Researcher: The target is the bacterial P2-like prophage tail protein X: MSVIYRTKQGDVLDAIVFKHYAGQTGALEQVLIANRGLAASGAVLPAGIAVTLPDLPKPKSKESVRLW

The starting design is a 94-residue minibinder: MSPEIKAYIVANYAAYWILALKKGENPDKALRELIREGSPERLKRNRELTKEVLNSDDDSPLFLSFLNILSKMGYKSKKEAREILKRIYKILSD

Predicted starting complex, target first:
């Protein structure tokens, strides 16, 4: 289920995304794709922006790495 | 990945550094602590993206996008932007 986060003055989007997705690689790019125009607000965000945090597919893992 | 998204991702690392500096904190330490919380894959990806911006020409869409974002944080010159890029890349490469 997707979540909407409302920014606070001085938020950095990478920090919001890192916390929400537990550091999943590629999450910031996916959030930017889901929030067209967000990058134009700058790297340091003003308060009151509604950021959609979409559900992302879990990262693929190598099943062959598993040792029985 | 578009140049605009690449520039934005790298500018977020610059933002961590710049915000710490503005608060009177040690900006290098702040960025190193952030890196420790991430995975090796995240570190490598961000190091590679930072290197791409650092190696880009001054008139490239990639560098110009990065410079535009930094200008909103008070760093308007190409020289300043390049100095910040070099510092961030060094920290990511440590």
């Amino acid at each position: 289920m997707s979540v909407i986060y409302r920014t606070k003055q001085g938020d950095v989007l990478d920090a919001i995304v890192f916390k929400h997705y537990a550091g999943q690689t590629g999450a910031l790019e996916q959030v930017l794709i889901a929030n067209r125009g967000l990058a134009a607000s700058g790297a340091v965000l003003p308060a009151g922006i509604a950021v959609t945090l979409p559900d992302l597919p879990k990262p693929k893992s190598k099943e062959s790495v598993r040792l029985w | 990945m578009s140049p605009e998204i690449k520039a934005y991702i790298v500018a977020n690392y610059a933002a961590y550094w710049i915000l710490a500096l503005k608060k009177g904190e040690n900006p290098d330490k702040a960025l190193r602590e952030l890196i420790r919380e991430g995975s090796p894959e995240r570190l490598k990806r961000n190091r590679e993206l930072t290197k791409e911006v650092l190696n880009s020409d001054d008139d490239s869409p990639l560098f110009l996008s990065f410079l535009n974002i930094l200008s909103k944080m008070g760093y308007k010159s190409k020289k300043e932007a390049r100095e910040i890029l070099k510092r961030i890349y060094k920290i990511l490469s440590d």

How does it sit?

Modeller: Mainly along its first helix. Binder Y8 nestles among target L13, L32, A39, G42 and A43, while binder N12 and Y16 hydrogen-bond around target D14. From helix 3, R42 and R45 form salt bridges with target D14 and E29, and helix 4 meets target A40, A43 and V44. All structures and binding effects here are computed, not measured.

Researcher: What does I18Y/N46R do?

Modeller: It ranks better and becomes the parent sequence. Neither old residue held a contact. Now Y18, in helix 1, lies against target V44, and R46, in helix 3, adds a salt bridge to target D14. Either could explain the gain.

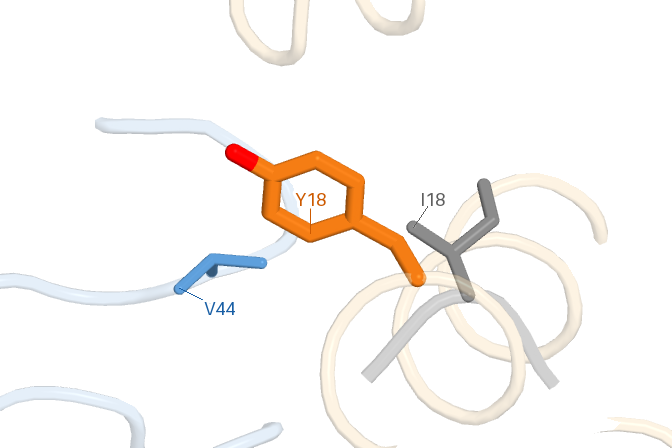
I18Y beside target V44, with the old side chain gray, the new one orange and the target blue. Each close-up shows one of several predicted models, with close polar atoms joined by dashes; the discussion ignores those that don't recur across predictions.

Researcher: And I69D/I84F, in helices 4 and 5?

Modeller: That ranks far worse. Binder I69 grazed target A43, but aspartate loses that touch and may suit the nonpolar spot poorly. Position 84 makes no contact either way. Binder Y16 also loses its hydrogen bonds.

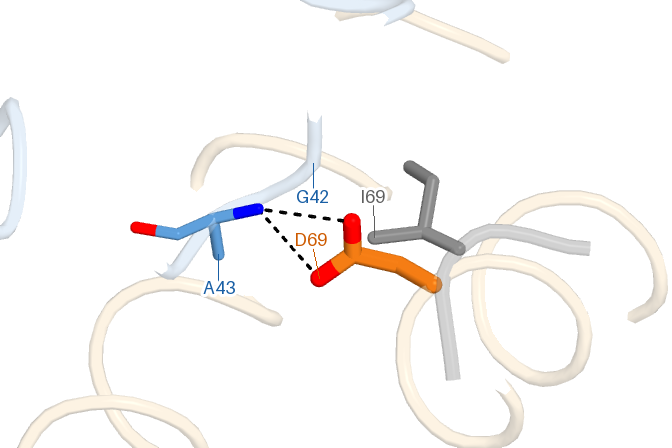
I69D near target G42 and A43.

Researcher: How about Y8T/L19Q/E41D?

Modeller: The design is far less likely to bind, by the model, and has no reliable placement. Threonine probably cannot fill Y8's hydrophobic pocket, though L19's contact with target V44 and E41's with target T25 are also at stake.

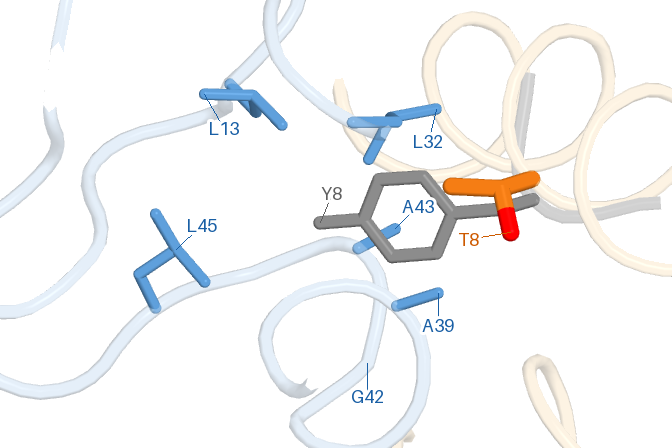
Y8T among target L13, L32, A39, G42 and A43.

Researcher: What about Y8F/Y16T, both in helix 1?

Modeller: It ranks far worse, with no dependable pose. Phenylalanine lacks the hydroxyl that likely bonds Y8 to the backbone of target G42, and threonine is much shorter than the tyrosine that reached target D14 and A15. This round cannot separate the two.

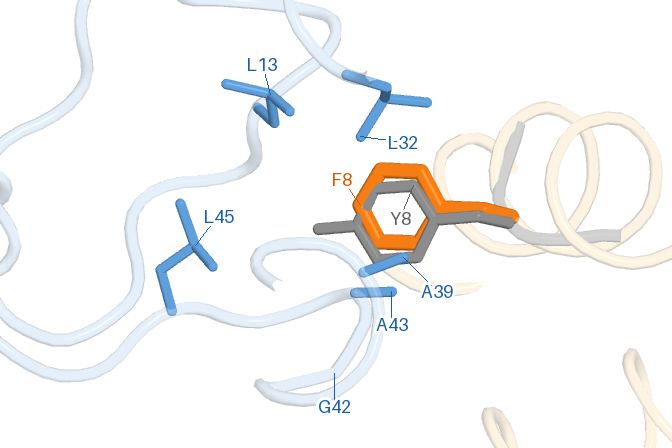
Y8F among target L13, L32, A39, G42 and A43.

Researcher: Then Y16R/N26D?

Modeller: The modelled interaction gets much weaker. R16 still touches target V12 and A15 but loses tyrosine's hydrogen bonds, and forms no salt bridge with target D14. Binder Y18 also leaves target V44. Loop position 26 stays out of contact.

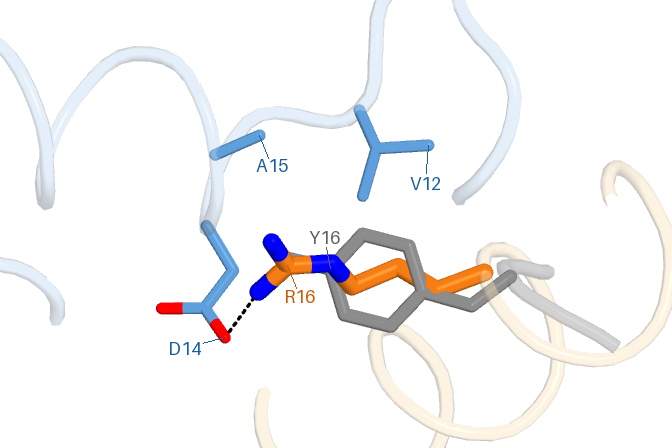
Y16R beside target V12, D14 and A15.

Researcher: How does I5M/E41P fare?

Modeller: It ranks worse. In helix 1, methionine keeps isoleucine's contacts with target E29 and L32. P41 only brushes target T25, where glutamate rested, and proline may disturb helix 3. Binder R46 gains target L28, but Y18 loses target V44.

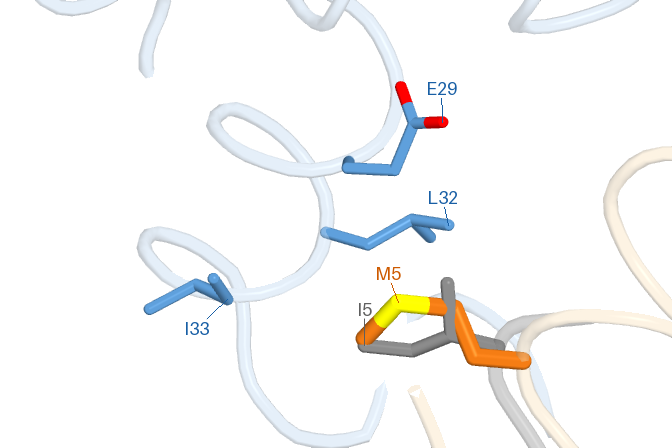
I5M beside target E29, L32 and I33.

Researcher: What happens with N12L/A15F/K72Y?

Modeller: It ranks far worse, and the model cannot place it reliably. Leucine cannot make N12's side-chain hydrogen bonds to the backbone of target L13 and D14. Phenylalanine may crowd target A43, and K72's bond to the backbone of target A40 is also at risk.

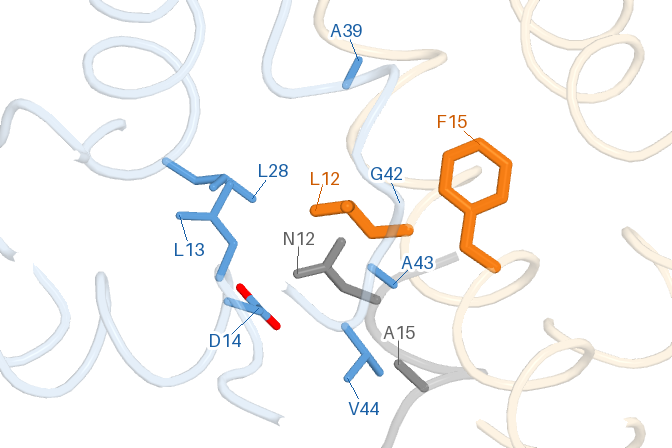
N12L and A15F near target L13, D14, A43 and V44.

Researcher: And Y13D/L34Y/R45S?

Modeller: The modelled interaction gets stronger, and this becomes the parent sequence. In helix 2, L34 made no contact, but Y34 lies against target D14 and A15, hydrogen-bonding to both backbones and to D14's side chain. Binder Y16 gives up D14. Y34 plausibly drives the gain, since S45 loses the salt bridge to target E29 and D13 puts a like charge near D14, but it isn't isolated.

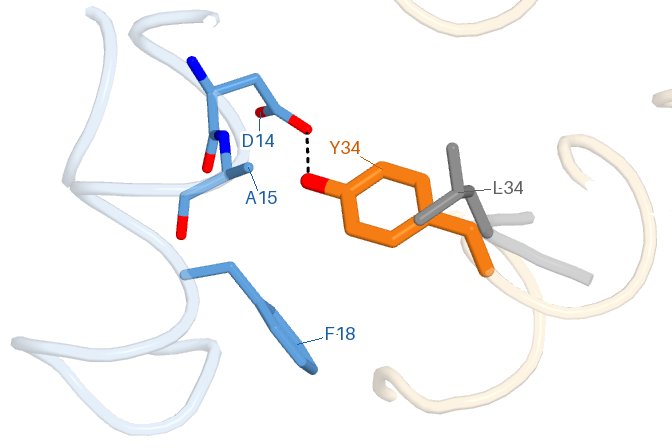
L34Y beside target D14, A15 and F18.

Researcher: What about I9K/S39A/M73K?

Modeller: That ranks far worse, although K9 keeps target L28 and adds a salt bridge to target E29. K73 still meets target V44, while A39 loses a slight touch on target T25. Binder Y8 loses its bond to target G42, so perhaps lysines at these hydrophobic contacts shift the fit.

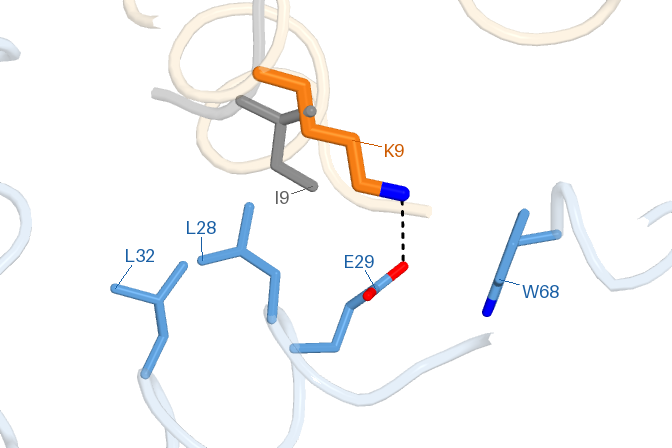
I9K near target L28, E29 and L32.

Researcher: And L21K/S65A/N68A, in helices 1 and 4?

Modeller: The ranking is essentially unchanged, and the parent sequence stays. None of these positions holds a contact before or after, which probably explains the tolerance.

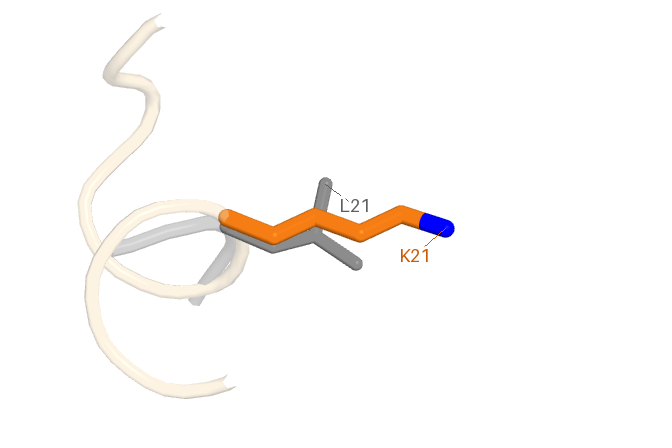
L21K, with no target residue near enough to draw.

Researcher: How does Y8I/R46Y do?

Modeller: By the model it is far less likely to bind, with no trustworthy pose. Isoleucine is hydrophobic but lacks Y8's reach and hydroxyl, and Y46 cannot form a salt bridge with target D14. Both may matter.

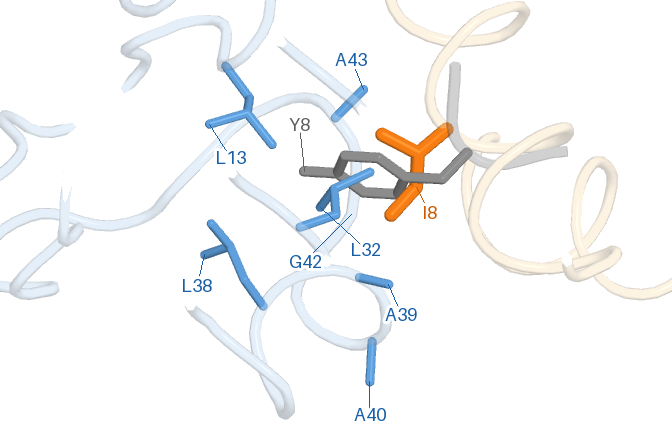
Y8I among target L13, L32, A39, G42 and A43.

Researcher: Then Y18F/L19S?

Modeller: It ranks worse. Binder Y18 grazed target V44 and L19 sat against it, but neither replacement holds on. Losing that hydrophobic cover seems to outweigh new contacts with target V12, A15 and F18.

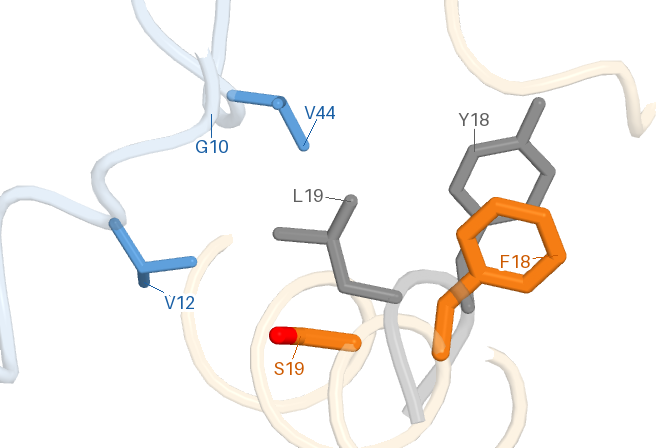
Y18F and L19S near target G10, V12 and V44.

Researcher: What does A15K/Y16K/K72R give?

Modeller: A far worse ranking and no reliable placement. Y16 only skimmed target V12, so I suspect a long, charged lysine where alanine met target A43. Arginine could also upset position 72's bond to target A40.

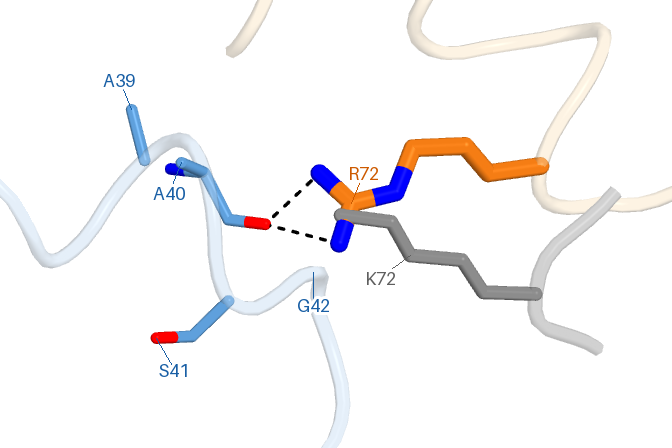
K72R near target A39, A40, S41 and G42.

Researcher: And D13L/R42L/I69A?

Modeller: The modelled interaction gets much weaker, even though L13 removes the like charge near target D14. L42 keeps target F18 but loses the salt bridge to D14, and A69 no longer reaches target A43. Binder Y34's bonds to the target backbone go too, suggesting that the polar network has loosened.

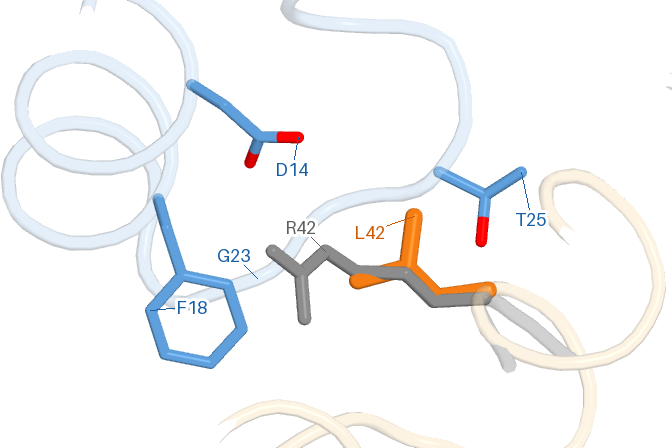
R42L near target D14, F18, G23 and T25.

Researcher: How about Y8T/Y34F/G38L?

Modeller: It ranks far worse, without a credible pose. Y8 again loses its ring, F34 lacks the hydroxyl for bonding around target D14, and leucine adds bulk to a loop that skimmed target F18. Any of these could contribute.

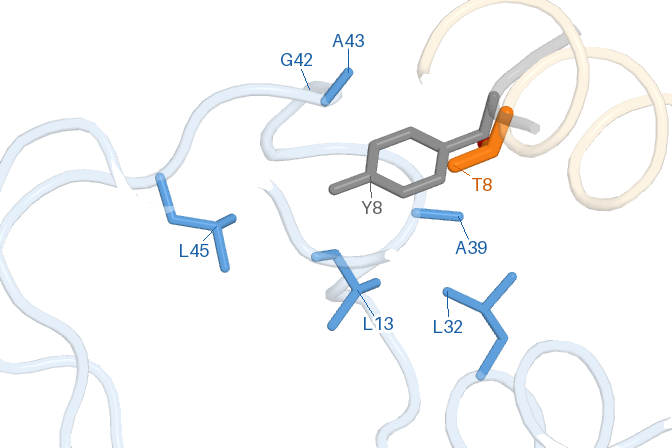
Y8T within the site formed by target L13, L32, A39, G42 and A43.

Researcher: What about Y16T/L70M?

Modeller: This ranks better and is carried forward. T16 brushes target V12 as tyrosine did, and position 70, in helix 4, remains out of contact. Binder I5 gains target L32 and binder A15 gains target V12, but the contacts don't clearly explain the improvement. Y16T fared badly alongside Y8F, so either Y8F was responsible or Y34 has since made Y16 dispensable.

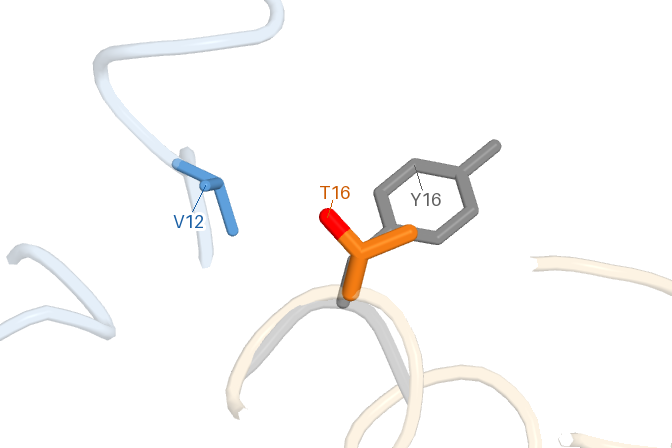
Y16T beside target V12.

Researcher: And R42K/R46Y, in helix 3?

Modeller: It ranks far worse. K42 keeps the salt bridge to target D14 but loses target F18. Y46 trades its salt bridge for a hydrogen bond and contact with D14, and binder Y34 loses its bond to D14's backbone. The arginine pair appears to suit this site better.

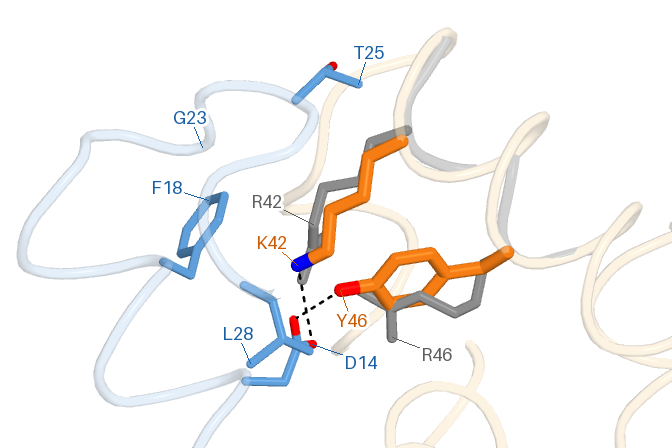
R42K and R46Y near target D14, F18, T25 and L28.

Researcher: Which design is best overall?

Modeller: The one carrying Y13D/Y16T/I18Y/L34Y/R45S/N46R/L70M. It ranks far better than the start, and its predicted interface is confident: MSPEIKAYIVANDAATWYLALKKGENPDKALREYIREGSPERLKSRRELTKEVLNSDDDSPLFLSFLNIMSKMGYKSKKEAREILKRIYKILSD

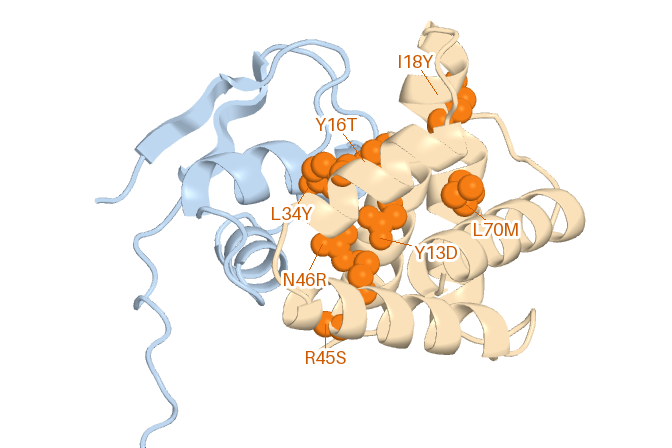
The final complex, with the target pale blue, the binder pale orange and the changed side chains as orange spheres.

Researcher: So what does this target want from a binder?

Modeller: The predictions favor two anchors. One is tyrosine at binder position 8, filling the pocket by target L13 and L32 and bonding to the backbone of target G42. Every variant that replaced it lost its pose, though each had other substitutions. The other is a polar network around target D14, made by binder N12, Y34, R42 and R46.

Around these, they favor hydrophobic binder residues: I5 and I9 against target L32 and L28, L19 and M73 against target V44, and I69 with a small A15 against target A43. Binder K72 adds a bond to the backbone of target A40.

They disfavor stripping hydrogen-bonding groups from the anchors, replacing the arginine pair, enlarging position 15, or putting charged or polar residues at the hydrophobic contacts. Salt bridges to target E29 appear dispensable, and binder positions 21, 65 and 68 seem tolerant of change.